Redesigning a minibinder for an agamid C-type lectin domain

The target, a C-type lectin domain-containing protein from Agamidae: MEDEEGYMALKIRPREQNILNPQNQNAECRLCPVNWLLHKNKCYWISKEKQTWHKSLEDCREKHTQMLVIQSPEEKSFMWEMISEGQKLPWLGLRTTSSGRKWSWIDGSPVNDTTLQSLGPPESNSCGMLKNNQITSQACAALAEWICETEALLL

The starting binder, 92 residues long: QKTPEEVVKKILDFLKKFGYDVEKTKDPQTYLLTKPDTGEKLKLVLARVDEKGGKVYFVLTLTDSDGNLFLKVRLDKDDNSVSVESFIFIFQ

Backbone model:
């Protein structure tokens, strides 16, 4: 982590500004913490360090956030575009259950068939990561970057 | 419509999510926030601004104890609009 102090400083950051016009009164400003990425109604933080899946999960929880649960193909592609230049293969909030027989998102969301195909059969101590715009399997003890997500502040 | 009170509530609820305790002061337009695990302190102030010609709007400012600005929001009562000038949150 080479520039953490530079973006953690007490700085005024440019941010997106939404002004409701008279015909559309439900437009909202969507805000994210400094150095988080805004996309639609979510904020994303991408680590510069590597950790095991479990330590990555705990880091997101310490930030009062959640490890990324991908909810659509469009979200997957957006995240891949954001991380592909850095050659990152980050952990997602996806693991095999304690029985080792089933893939599960950490929020309990169902794992769809397309994602199951890219993961392959569930194995003990296996976790999901984003690689080549696909959700793939890796041993949870491996070291990888990770992504935390939170809802954007809507004003 | 978005009232100043509703916008204050949204900002306070967001900060509570990130571990800030909120204390209302004797001034009903000022809120103090403390993050217990770091000791970080913030102050949210709601100010009414009266312009020439009778136009009224509200400004919310969120600052730290050194006066650094984290969020500034303008609320225009008559056209139900919200403008954000700056937004900086620092997590530890």
């Amino acid at each position: 982590m080479e520039d953490e102090e530079g973006y953690m400083a007490l700085k005024i950051r440019p941010r997106e500004q939404n002004i409701l016009n008279p015909q559309n009164q439900n437009a909202e400003c969507r805000l994210c913490p400094v150095n988080w990425l805004l996309h639609k109604n979510k904020c994303y933080w991408i680590s510069k360090e590597k950790q095991t899946w479990h330590k990555s999960l705990e880091d997101c929880r310490e930030k009062h956030t959640q490890m990324l649960v991908i909810q659509s193909p469009e979200e997957k592609s957006f995240m891949w575009e954001m991380i592909s230049e850095g050659q990152k293969l980050p952990w997602l909030g996806l693991r095999t259950t304690s029985s080792g027989r089933k893939w599960s998102w950490i929020d309990g969301s169902p794992v769809n068939d397309t994602t199951l195909q890219s993961l392959g059969p569930p194995e003990s101590n296996s976790c999901g990561m984003l690689k080549n715009n696909q959700i793939t399997s890796q041993a949870c003890a491996a070291l990888a970057e990770w992504i935390c997500e939170t809802e954007a502040l809507l004003l | 419509q978005k009232t100043p009170e509703e916008v204050v509530k949204k900002i306070l609820d967001f900060l509570k999510k990130f571990g800030y305790d909120v204390e209302k002061t004797k001034d009903p337009q000022t809120y103090l926030l403390t993050k217990p695990d770091t000791g970080e302190k913030l102050k949210l102030v709601l100010a009414r601004v009266d312009e020439k010609g009778g136009k009224v709007y509200f400004v919310l400012t969120l600052t730290d104890s050194d006066g650094n600005l984290f969020l500034k929001v303008r609320l225009d009562k008559d056209d139900n609009s919200v403008s954000v000038e700056s937004f900086i949150f620092i997590f530890q």

The site includes the target's C-terminal stretch, Thr150 to Leu155, a helix-adjacent loop at Thr65, and an N-terminal segment containing Leu31, Pro33 and Val34. The binder meets it mainly through helix 1, strand 6 and the tail that follows. All structures here are predicted, and every verdict on binding is computed from them, not measured. Each step mutates the working design, the best so far, and is compared with it. Residues are the binder's unless assigned to the target.

What does L69E+E85D+F87Y do to the starting design? Predicted binding is about the same, so the start remains the working design. Loop position 69 makes no steady contact either way, and Asp85 on strand 6 only grazes the target. In a shifted pose, Tyr87 in the tail keeps phenylalanine's contact with target Leu31 but not Cys32.

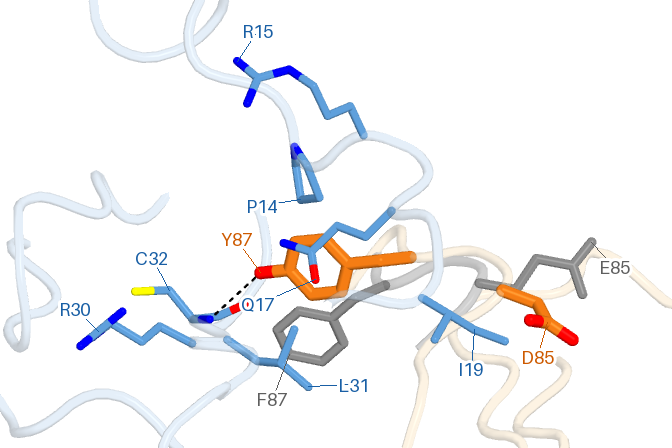
F87Y and E85D near target Gln17, Leu31 and Cys32, with old side chains gray, new ones orange and target residues blue. In every panel, a dashed line is a polar contact in that particular model; some don't hold up in repeat predictions, and the text doesn't count them.

How does I11V+F14M, in helix 1, fare? It is predicted to bind more weakly and is dropped. Ile11 brushes target Leu155 and Phe14 rests on target Leu153, whereas the variant has no reliable placement. Losing hydrophobic bulk may matter, but either mutation could be responsible.

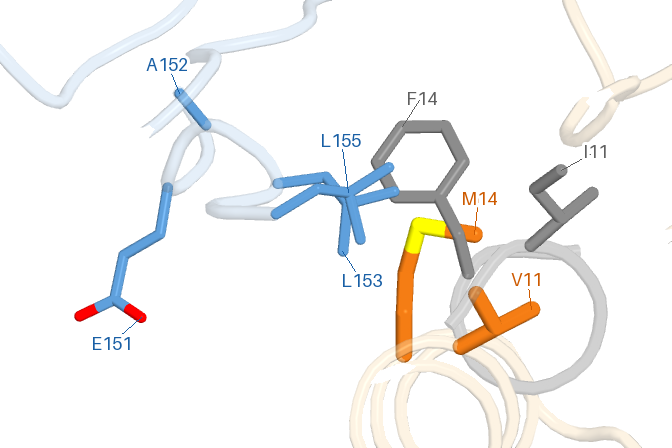
F14M and I11V beside target Leu153 and Leu155.

What about F14Y alone? This variant is predicted to bind more tightly and becomes the working design. As the pose shifts, Tyr14 retains the packing on target Leu153, extends it to Glu151 and Ala152, and hydrogen-bonds to the Glu151 backbone. The added hydroxyl plausibly anchors the ring.

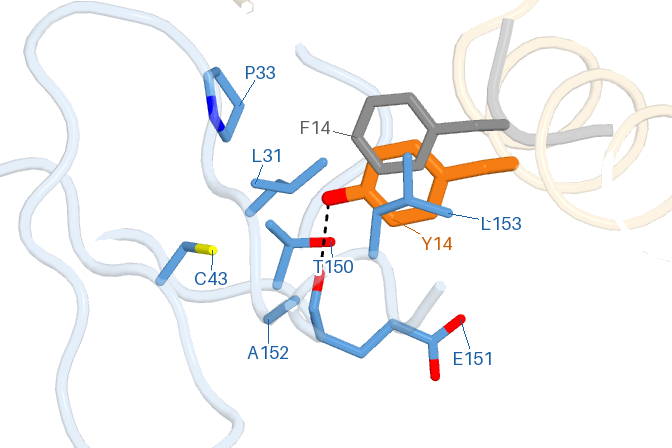
F14Y beside target Glu151, Ala152 and Leu153.

What follows from K2Q+Y14M? Much weaker binding is predicted, and Tyr14 stays. Before the change, Lys2 near the N-terminus hydrogen-bonds to the backbone of target Ala27; afterwards, no dependable pose emerges. Methionine has neither tyrosine's ring nor its hydroxyl, though K2Q may contribute too.

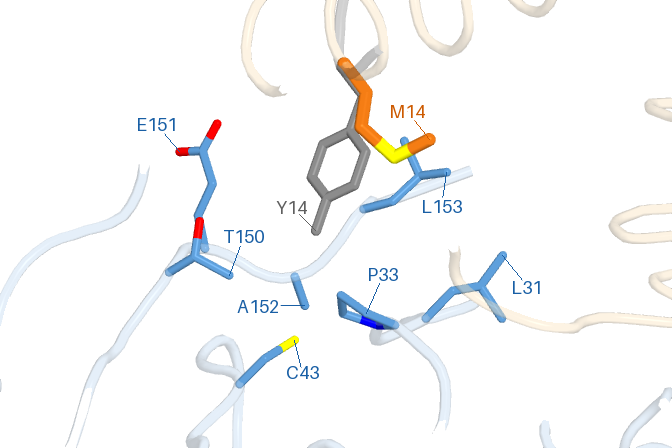
Y14M laid onto the earlier pose, near target Glu151 and Leu153.

How does K10R+I88G compare? The pair is predicted to bind more tightly and is carried forward. In helix 1, Lys10 only skims target residues 153 to 155, while Arg10, with its longer reach, hydrogen-bonds to the Leu154 backbone. Gly88 gives up most of isoleucine's contact with target Val34, and the pose shifts. The new bond or a freer tail could explain the gain.

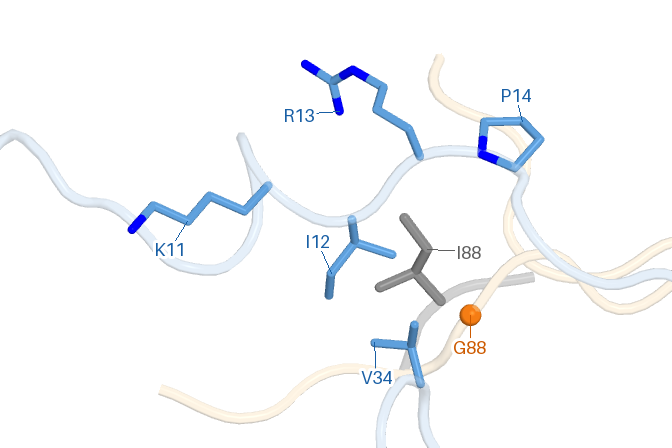
I88G near target Ile12, Pro14 and Val34.

What happens with Y14F+V84I? It is predicted to bind more weakly and is set aside. Phe14 packs against target Pro33 and Leu153 but loses the bond to Glu151. On strand 6, Ile84 keeps valine's contact with target Cys29 but not Leu31. With both changes and a shifted pose, the cost cannot be divided.

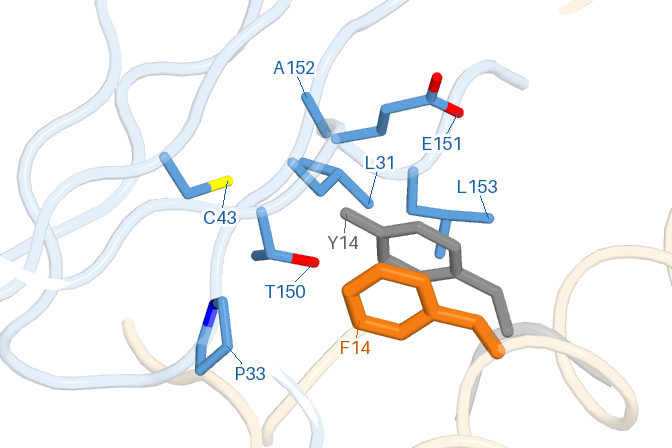
Y14F among target Pro33, Glu151 and Leu153.

What is the effect of L71D+D79G? The variant is predicted to bind far more weakly and is discarded. Leu71, on strand 5, lightly touches target Leu31, Leu153 and Leu155; Asp71 grazes only Leu31. A charge probably sits poorly among these leucines, although Gly79, in a loop with no steady contact, could also matter. The pose moves, costing Arg10 its hydrogen bond and Val84 its packing.

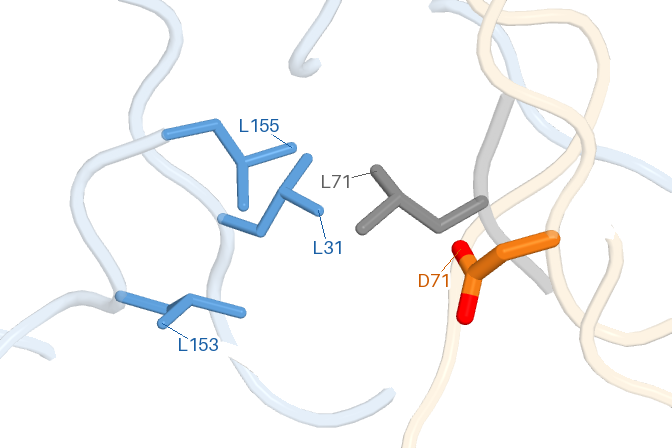
L71D facing target Leu31, Leu153 and Leu155.

Where does Y14L+V73I+F87M lead? It leads to much weaker predicted binding and is not kept. No trustworthy pose remains. Val73 on strand 5 and Phe87 make only glancing contacts beforehand, so losing Tyr14's bond and ring is the likeliest cause, though it is not isolated.

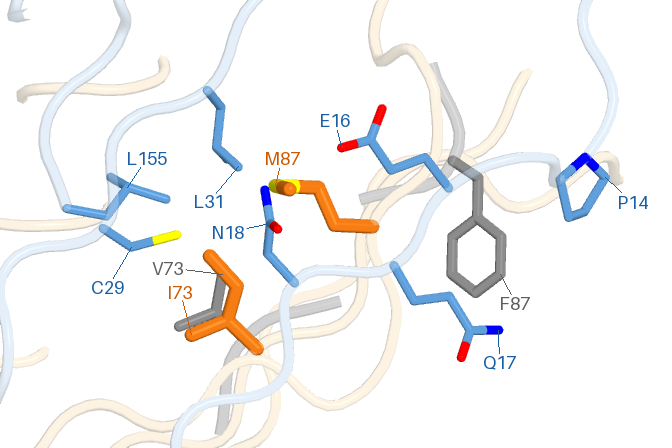
F87M and V73I laid onto the earlier pose, near target Pro14, Glu16 and Leu155.

And E85Q+F91M? Predicted binding hardly changes, and the working design stands. Gln85, like glutamate, just reaches target Gln17. In the tail, Met91 preserves the packing on target Pro33 and adds Trp36, without evident benefit.

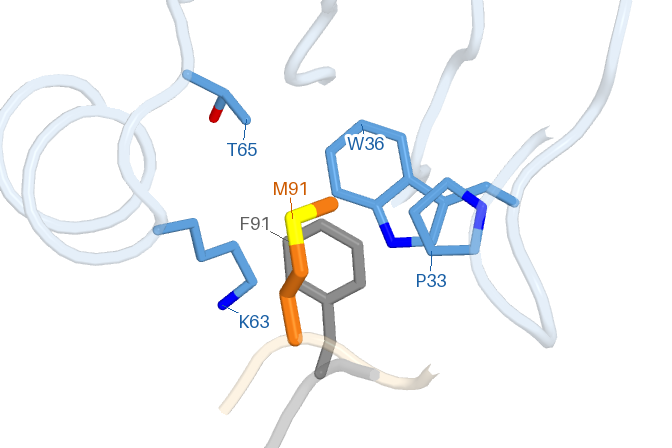
F91M beside target Pro33 and Trp36.

What does V82L+S86D do on strand 6? Tighter binding is predicted, and both mutations are adopted. Leu82 still packs on target Leu20 and now bonds to it backbone to backbone. Where Ser86 makes only faint contacts, Asp86 forms main-chain bonds with target Arg15 and Glu16 and packs on Leu31. Between them, Val84 pairs with target Asn18. The shifted pose suggests strand pairing, which neither mutation can claim alone.

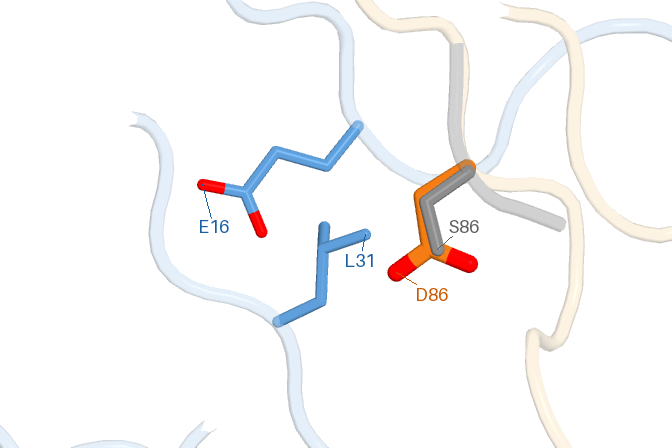
S86D near target Glu16 and Leu31, with the old binder laid onto the new pose.

What does Y14F do by itself here? It is predicted to bind more weakly, so tyrosine is retained. Phe14 still touches target Leu153 but loses Ala152 and the bond to Glu151. The pose shifts, and the backbone bonds of Leu82 and Val84 disappear too. Since only the hydroxyl is removed, it appears to help position the whole binder.

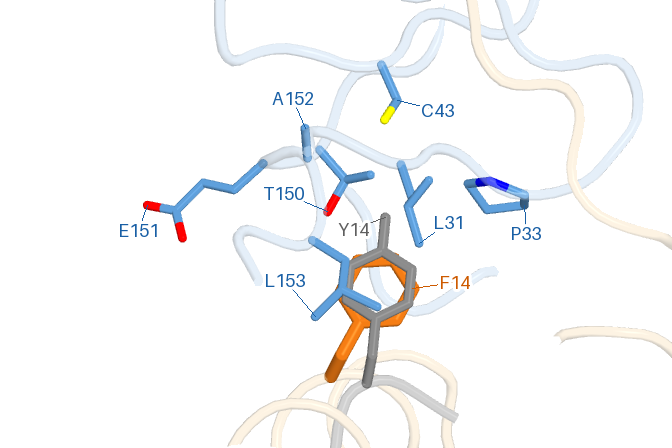
Y14F near target Glu151, Ala152 and Leu153.

How does K43R+E85R+F89Y turn out? Weaker binding is predicted, and it is left behind. Position 43, on strand 3, has no steady contact either way. Arg85 leaves target Gln17 for Tyr7 and the Gly6 backbone, while the ring at 89 moves from target Leu153 to Val34. These contacts seem not to repay the hydrogen bonds that Arg10 and Leu82 lose in the altered pose.

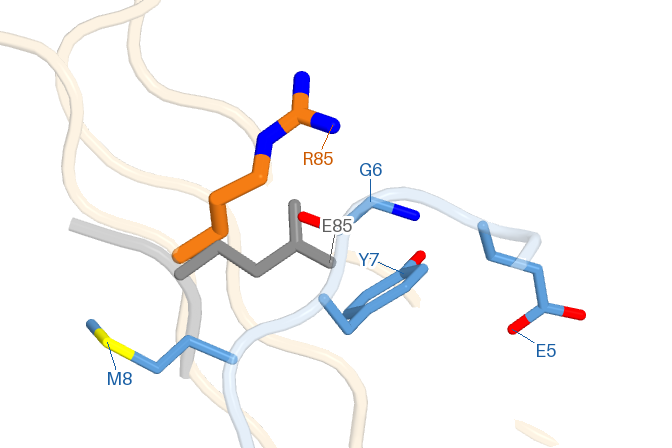
E85R near target Gly6 and Tyr7, with the old binder laid onto the new pose.

What comes of G19S+F89Y? This pair is predicted to bind far more weakly and is rejected. Ser19, in the loop after helix 1, turns glycine's slight contact with target His64 into a hydrogen bond. But Tyr89 again leaves target Leu153, now scarcely reaching Val34, and the shifted pose loses Asp86's backbone bonds. A hydroxyl may be unwelcome at 89, though it is never tried alone.

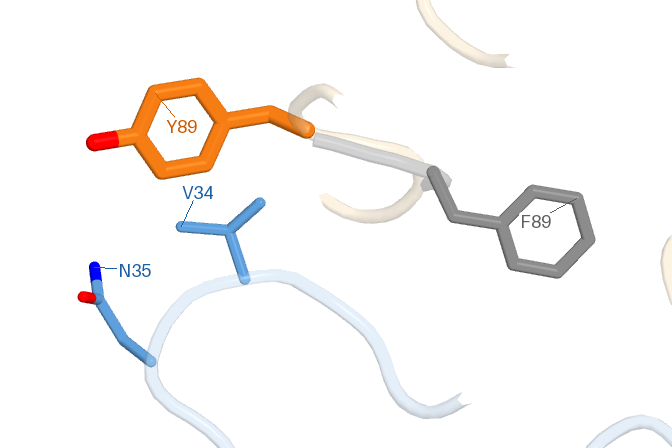
F89Y near target Val34 and Asn35, with the old binder laid onto the new pose.

How does Y14R+L71F perform? It is predicted to bind much more weakly, and neither mutation is kept. The model finds no convincing arrangement. Arginine replaces the ring on target Leu153 with a flexible, charged chain, and phenylalanine may crowd the spot where Leu71 meets target Leu31.

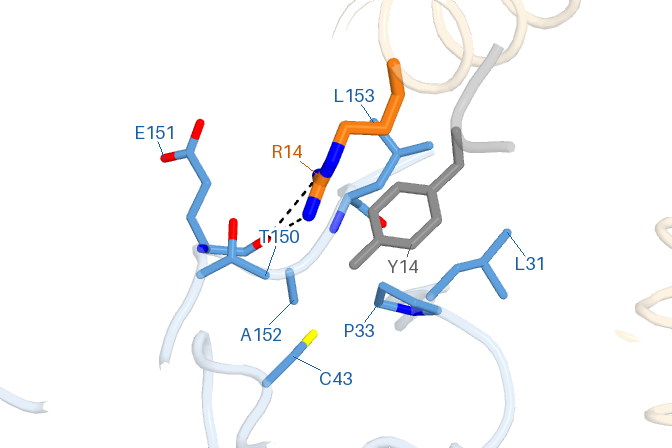
Y14R near target Glu151, Ala152 and Leu153.

What about F18H+D50E+I90N? The variant is predicted to bind more tightly and becomes the working design. In helix 1, Phe18 packs on target Thr65 and Thr150; His18 packs on target His64 and hydrogen-bonds to Thr150, which Lys17 releases. Asp37 also gains a bond to target His64. Asn90 surrenders isoleucine's packing on target Pro33 and backbone bond with Val34, while position 50 on strand 3 makes no steady contact. A polar ring suiting polar neighbors is a plausible, unisolated explanation.

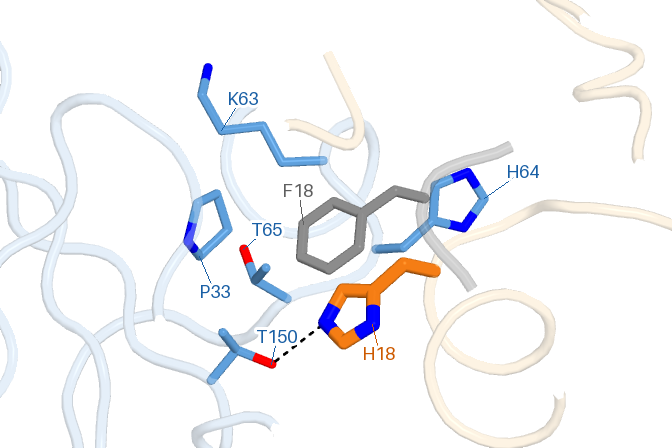
F18H among target His64, Thr65 and Thr150.

What does T34K+V45L bring? It is predicted to bind more weakly and is dropped. Neither position, on strands 2 and 3, steadily touches the target before or after, so direct contacts do not explain this. The pose shifts, taking Val84 off target Leu155 and Phe87 off target Ile12.

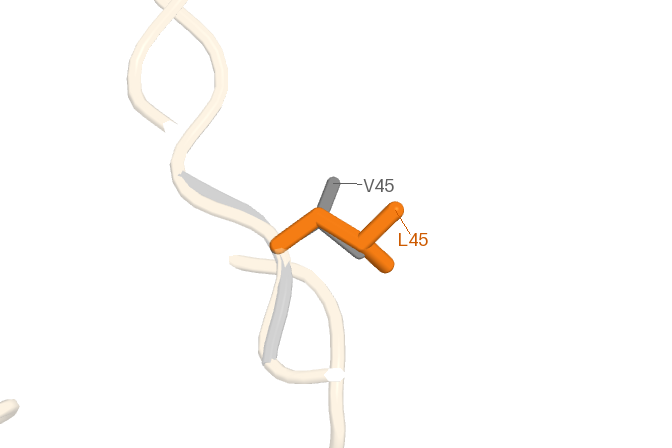
V45L, with the old binder laid onto the new pose and no target residue close enough to draw.

The best design carries K10R+F14Y+F18H+D50E+V82L+S86D+I88G+I90N. It has a confidently modelled interface and is predicted to bind far more tightly than the start: QKTPEEVVKRILDYLKKHGYDVEKTKDPQTYLLTKPDTGEKLKLVLARVEEKGGKVYFVLTLTDSDGNLFLKVRLDKDDNSLSVEDFGFNFQ

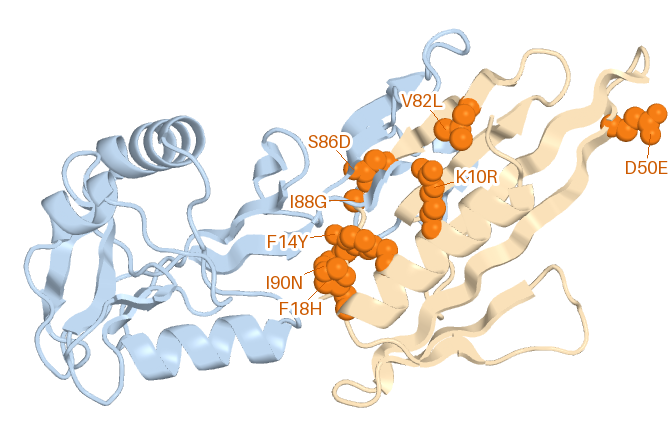
The final complex, with the target pale blue, the binder pale orange and side chains that differ from the start as orange spheres.

For this target, the predictions most clearly favor tyrosine at 14, its ring against target Leu153 and its hydroxyl available to the Glu151 backbone. With less direct evidence, they favor Arg10 reaching target Glu28 and the Leu154 backbone, Lys17 forming a salt bridge with target Glu151, and a polar ring at 18 beside target His64 and Thr150.

They also favor strand 6 pairing with the backbone of target Arg15 to Leu20 through Leu82, Val84 and Asp86, the last making a salt bridge with Arg15 despite the nearby like charge of Glu16. Hydrophobic Ile11, Leu71, Val84 and Phe89 cover the target's Leu31, Leu153 and Leu155, while positions 88 and 90 can do without isoleucine. The predictions argue against replacing Tyr14 and, more tentatively, against aspartate at 71 or tyrosine at 89, and they do not reward a new contact that comes at the expense of the backbone pairing.